Designing an antibody Fv against the bacterial toxin RelE

The Fv covers a surface of the addiction module toxin RelE built around a helix that runs from polar to hydrophobic, together with the loop leading into it, nearby strands and a helix near the N terminus.

Target sequence: MRIVETPVFSRRVAELLSDDEYRVLQLRLLHSPETGRVIVRTGGARKVRWALPRTGKSRGVRVIYYYAAADGVIYMLAAYAKTEQRDLTSSQKNALRMIIAGFVGLTGLASRLDTVSRANLHA

Starting Fv: VH: EVQLVQSGAEVKKPGSSVKVSCKASGGSSSGYLFSWVRQAPGQGLEWMGGIVPISGATNYAQKFQGRVTITADESTSTAYMELSSLRSEDTAVYYCARADILLLQLDSWGQGTLVTVSS VL: NFMLTQPHSVSESPGKTVTISCTRSSGSIGSDDFYWYQQRPGSAPTTVIYRDDLRPSGVPDRFSGSIDSSSNSASLTISGLKTEDEADYYCQSQDDSDLSYVFGGGTKLTVL

All structures and binding outcomes here are computer predictions, and none is a measurement. H: and L: mark the binder's heavy and light chains, and unprefixed residues belong to RelE. Numbering is sequential along each chain. Each step is compared with the parent sequence, the best design up to that point.

1. The first substitution is S to R at position H:55, where the CDR-H2 serine rests against G102. Predicted affinity is lower, and the parent sequence stands. The variant cannot be placed reliably, but arginine may be too bulky this close to the helix.

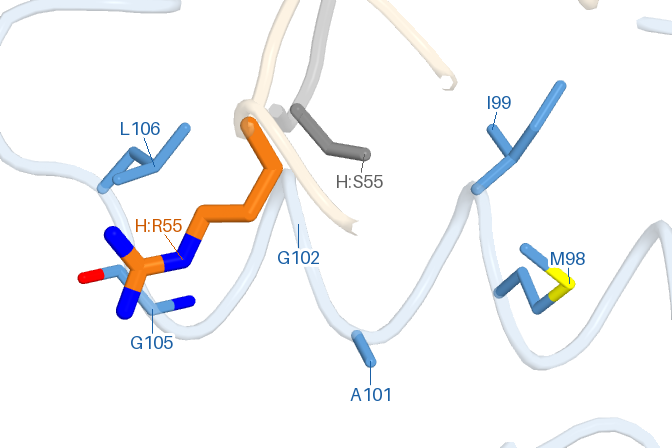
S to R at position H:55, overlaid on the parent's pose near M98, A101 and G102, with the old side chain gray, the new one orange and target residues blue. Dashes in these pictures mark polar contacts in a single prediction; the description keeps to bonds found in a majority of the models.

2. This step pairs S to N at position H:28 with S to Y at position L:97. The serines, in CDR-H1 and CDR-L3, only graze P7 and N94, respectively. Predicted affinity falls, so neither substitution is kept. With no dependable structure, the cause is unclear.

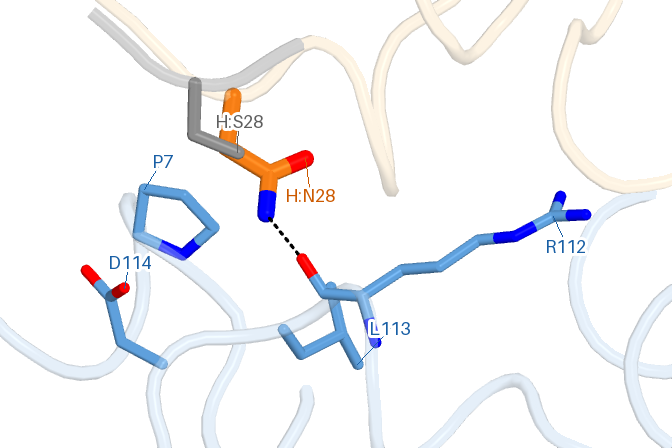
S to N at position H:28, with P7, R112, L113 and D114.

3. Next come A to I at position H:57, in CDR-H2, and D to E at position H:100, in CDR-H3. The alanine just reaches M98, and the aspartate lies against V8. Predicted affinity is much higher, and both enter the parent sequence. H:I57 packs against M98, while H:E100 keeps V8 and adds a salt bridge to R11. Nearby, H:S55 gains a hydrogen bond to the M98 backbone and H:I101 meets L96. Longer side chains plausibly close gaps at both sites, though their contributions cannot be separated.

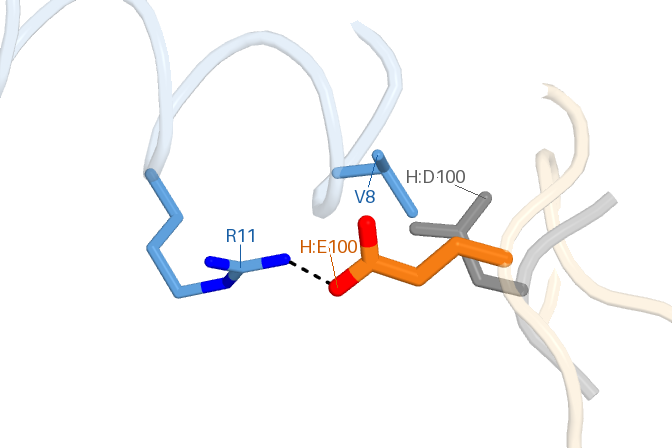
D to E at position H:100, with V8 and R11.

4. L to N at position H:103 replaces a CDR-H3 leucine that has no lasting contact with RelE. The variant has higher predicted affinity and becomes the parent sequence. The asparagine only brushes Q92, which hardly explains the gain. A polar group may simply suit a place where leucine had no target surface to cover.

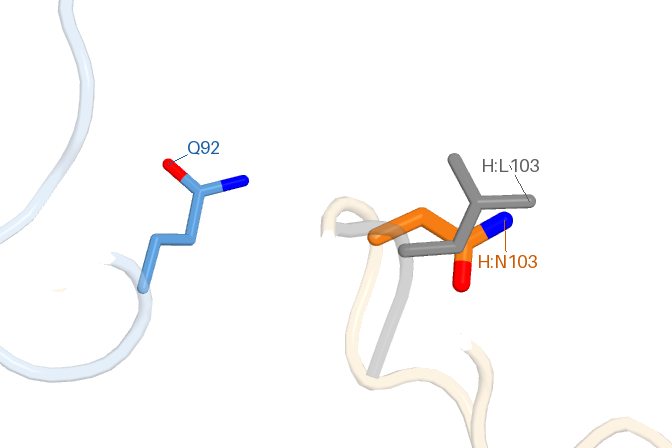
L to N at position H:103, with Q92.

5. This step combines G to F at position H:31, D to E at position L:32 and D to I at position L:95. The CDR-H1 glycine skims T6, V8 and I99. L:D32, in CDR-L1, hydrogen bonds to T89 and S91, and L:D95, in CDR-L3, grazes S91. Predicted affinity rises, and all three are carried forward. H:F31 lies against T6 and F103, although H:S28 loses its packing against P7. L:E32 preserves the hydrogen bonds, and L:I95 remains marginal. The new aromatic packing is the most visible explanation, but it is not tested alone.

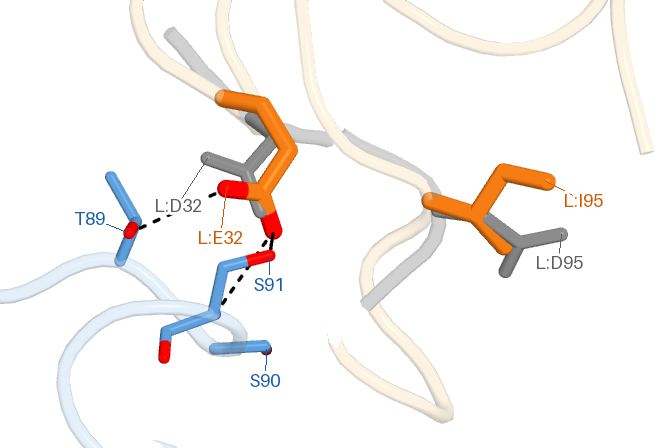
D to E at position L:32 and D to I at position L:95, with T89, S90 and S91.

6. Here the substitutions are V to A at position H:52, L to F at position L:54 and Q to H at position L:94. The CDR-H2 valine touches M98 and I99, the CDR-L2 leucine has no regular partner, and the CDR-L3 glutamine sits against S91. Predicted affinity is higher, making this the parent sequence. H:A52 keeps only M98, while H:L33 picks up I99. L:F54 meets R86, L:H94 stays on S91, and L:L99 leaves M98. An aromatic ring beside arginine can be favorable, and alanine may let the helix settle differently, but neither effect is isolated.

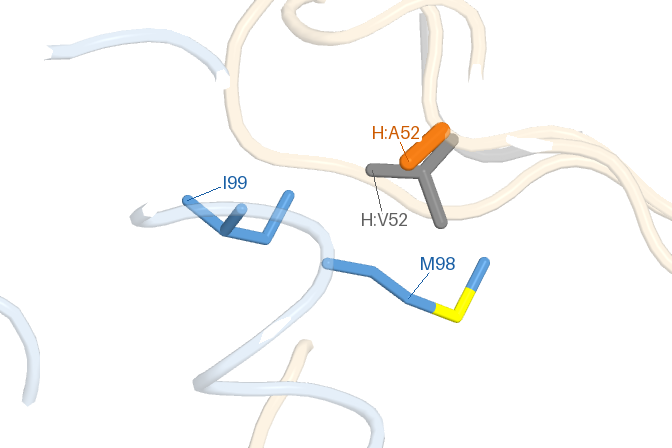
V to A at position H:52, with M98 and I99.

7. L to S at position H:104 comes with E to T at position L:32 and D to F at position L:96. The CDR-H3 leucine covers S91 and Q92, the glutamate hydrogen bonds to T89 and S91, and the CDR-L3 aspartate lightly touches S90, S91 and N94. Predicted affinity drops sharply, and the set is discarded. No reliable binding geometry emerges. Shortening H:104 and L:32 probably removes both packing and hydrogen bonding at the start of the helix.

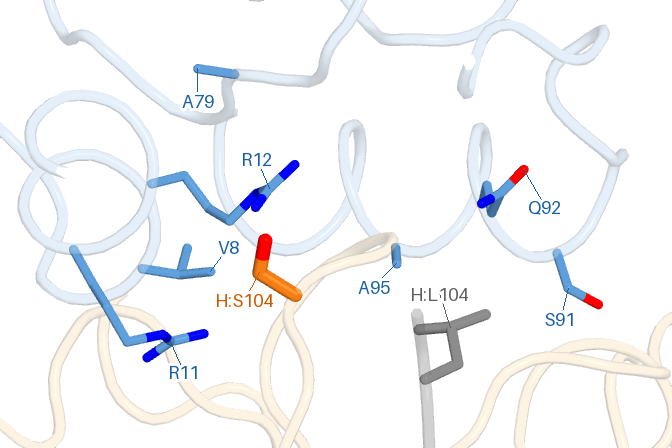
L to S at position H:104, overlaid on the parent's pose near S91, Q92 and A95.

8. L to V at position L:99 shortens a CDR-L3 side chain resting on S91 and A95. Predicted affinity is essentially unchanged, so leucine stays. Valine keeps both partners and adds N94 and M98, while L:I95 and L:D98 gain backbone hydrogen bonds to S91. The loop seems to find an equivalent fit despite the extra contacts.

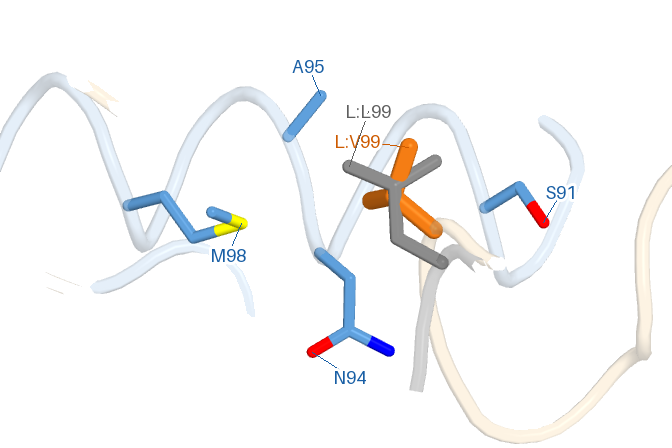
L to V at position L:99, with S91, N94, A95 and M98.

9. S to G at position H:28 removes a side chain that now has no persistent target contact. Predicted affinity holds level, and the parent sequence is retained. Glycine finds no steady partner either, which suggests that this serine contributes little.

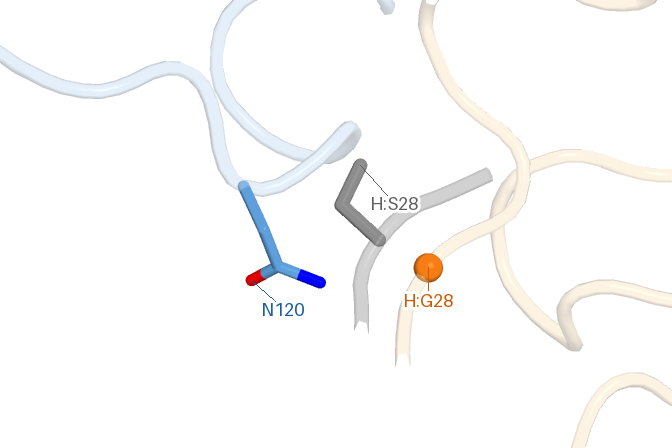
S to G at position H:28, with the parent overlaid on the variant's pose and N120 drawn.

10. This step makes S to N at position H:55, I to K at position H:101 and L to S at position H:102. H:S55 bonds to the M98 backbone and touches A101. In CDR-H3, H:I101 contacts L77 and I99, while H:L102 sits against I64, A78 and Y80 and makes a backbone hydrogen bond to Q92. Predicted affinity is far lower, and nothing is kept. The variant has no trustworthy pose. Putting a charge and a small polar group into a hydrophobic patch is the likely cost, though H:N55 may add to it.

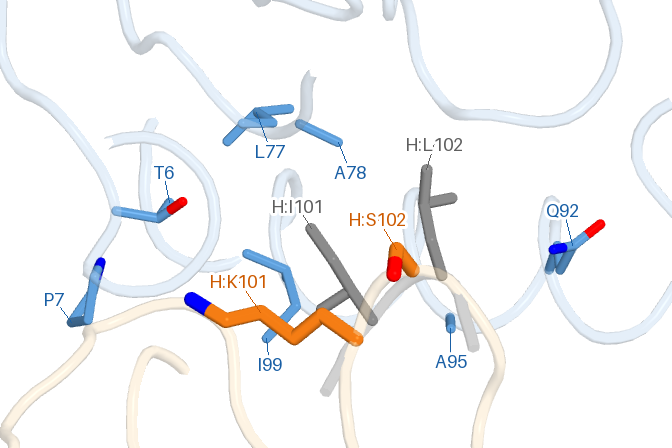
I to K at position H:101 and L to S at position H:102, overlaid on the parent's pose near L77, A78, Q92 and I99.

11. D to S at position L:96 changes the aspartate that skims S90, S91 and N94. With predicted affinity about the same, the parent sequence stays. Serine makes a backbone hydrogen bond to N94, L:R51 trades its bond to R86 for one to Q85, and L:F54 reaches E84. The negative charge here appears dispensable.

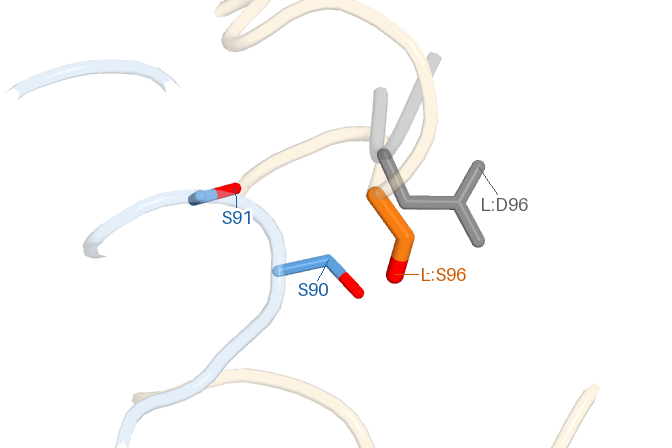
D to S at position L:96, with S90 and S91.

12. A to Y at position H:52 joins E to F at position H:100 and R to E at position L:51. The alanine touches M98, the glutamate engages V8 and R11, and the CDR-L2 arginine makes a backbone hydrogen bond to R86. Predicted affinity falls steeply, and all three are dropped. The complex cannot be modelled with confidence. Phenylalanine cannot keep the R11 salt bridge, tyrosine may crowd M98, and the charge reversal may disturb CDR-L2.

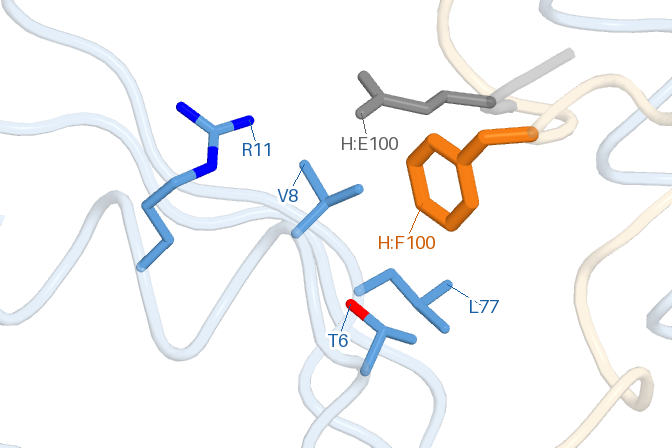
E to F at position H:100, with T6, V8, R11 and L77.

13. F to I at position H:31 is paired with S to T at position H:55. The ring contacts T6, P7 and F103, and the serine holds the M98 backbone beside A101. Predicted affinity is much lower, so the parent sequence stands. H:I31 keeps F103 but exchanges T6 and P7 for I99. H:T55 preserves the serine's contacts, and the light chain gains contacts with E84, S90 and N94. Losing the ring's reach to T6 and P7 may matter, but the contacts hardly explain so large a fall, and threonine's extra methyl could contribute.

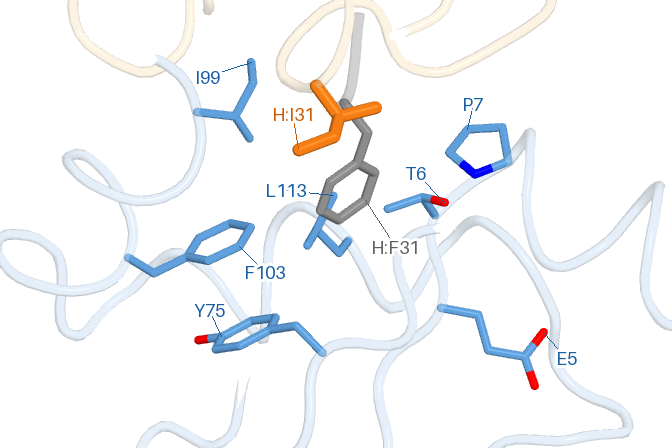
F to I at position H:31, with T6, P7, I99 and F103.

14. The light chain receives F to D at position L:54, D to K at position L:98 and L to T at position L:99. The phenylalanine lies on R86, the aspartate grazes N94, and the leucine touches S91 and A95. Predicted affinity scarcely moves, and the set is not adopted. L:D54 leaves the target and H:F31 loses P7. Meanwhile L:K98 makes a backbone hydrogen bond to N94, L:T99 bonds to S91 and N94, and neighboring residues add bonds to S90 and S91. New polar contacts may offset the lost packing.

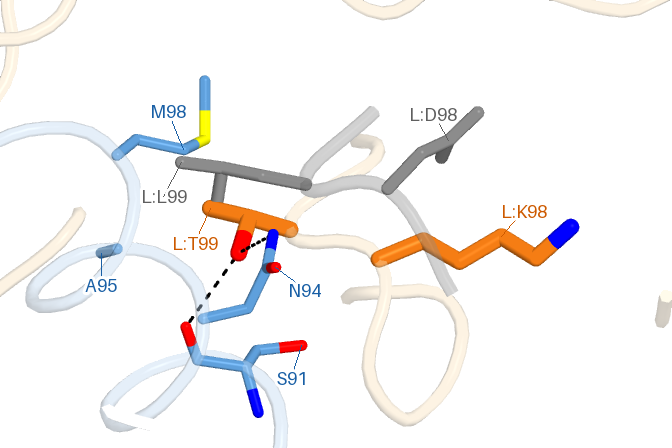
D to K at position L:98 and L to T at position L:99, with S91, N94, A95 and M98.

15. F to G at position H:31, E to D at position H:100 and E to D at position L:32 restore starting residues. In the parent sequence, H:F31 contacts T6, P7 and F103, H:E100 engages V8 and R11, and L:E32 bonds to T89 and S91. Predicted affinity is lower, and the reversions are set aside. Glycine only skims T6 and I99, H:D100 loses the salt bridge, and L:D32 bonds only to S91. H:I54 also loses F103. New contacts from H:Y32 to V8 and from L:D96 to S90 and N94 apparently fail to make up for the shorter side chains.

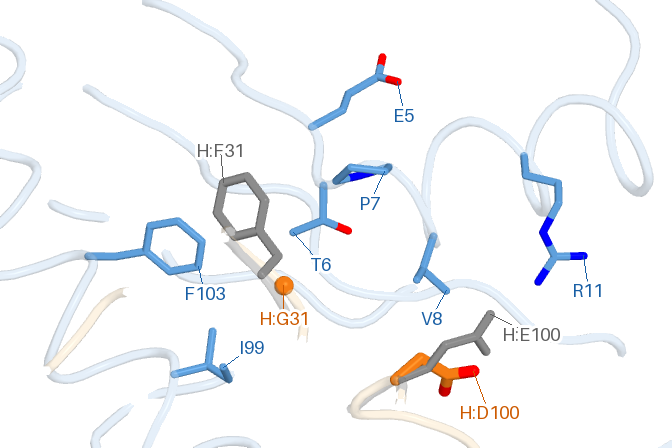
F to G at position H:31 and E to D at position H:100, with T6, P7, V8, R11 and F103.

The best design is the one from step 6, carrying the substitutions of steps 3 through 6. Its predicted affinity is far higher than that of the starting Fv, and its interface is modelled with confidence.

Final Fv: VH: EVQLVQSGAEVKKPGSSVKVSCKASGGSSSFYLFSWVRQAPGQGLEWMGGIAPISGITNYAQKFQGRVTITADESTSTAYMELSSLRSEDTAVYYCARAEILNLQLDSWGQGTLVTVSS VL: NFMLTQPHSVSESPGKTVTISCTRSSGSIGSEDFYWYQQRPGSAPTTVIYRDDFRPSGVPDRFSGSIDSSSNSASLTISGLKTEDEADYYCQSHIDSDLSYVFGGGTKLTVL

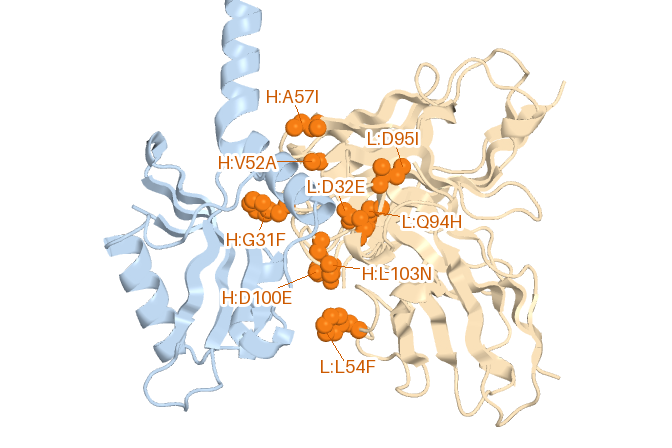
The final complex, with RelE pale blue, the Fv pale orange and side chains that differ from the start as orange spheres.

The predictions favor a hydrophobic center, with H:I101 and H:L102 against I64, L77, A78, Y80 and I99, and with H:L33, H:I54 and H:I57 along the helix from A95 to F103. Around it they favor an aromatic ring at H:31 spanning T6, P7 and F103, small side chains at H:52 and H:55, and asparagine over leucine at H:103. The polar rim suits acidic groups with enough reach: glutamate at H:100 for R11, glutamate at L:32 for T89 and S91, and the unvaried L:D53 for R86. H:L104 covers S91 and Q92, while L:96 and L:99 accept smaller residues with little predicted change.

The predictions argue against arginine at H:55. They also disfavor polar or charged residues at H:101, H:102 and H:104, bulk at H:52, and giving up the H:31 ring or the R11 salt bridge, although these lessons rest on substitutions made in combination.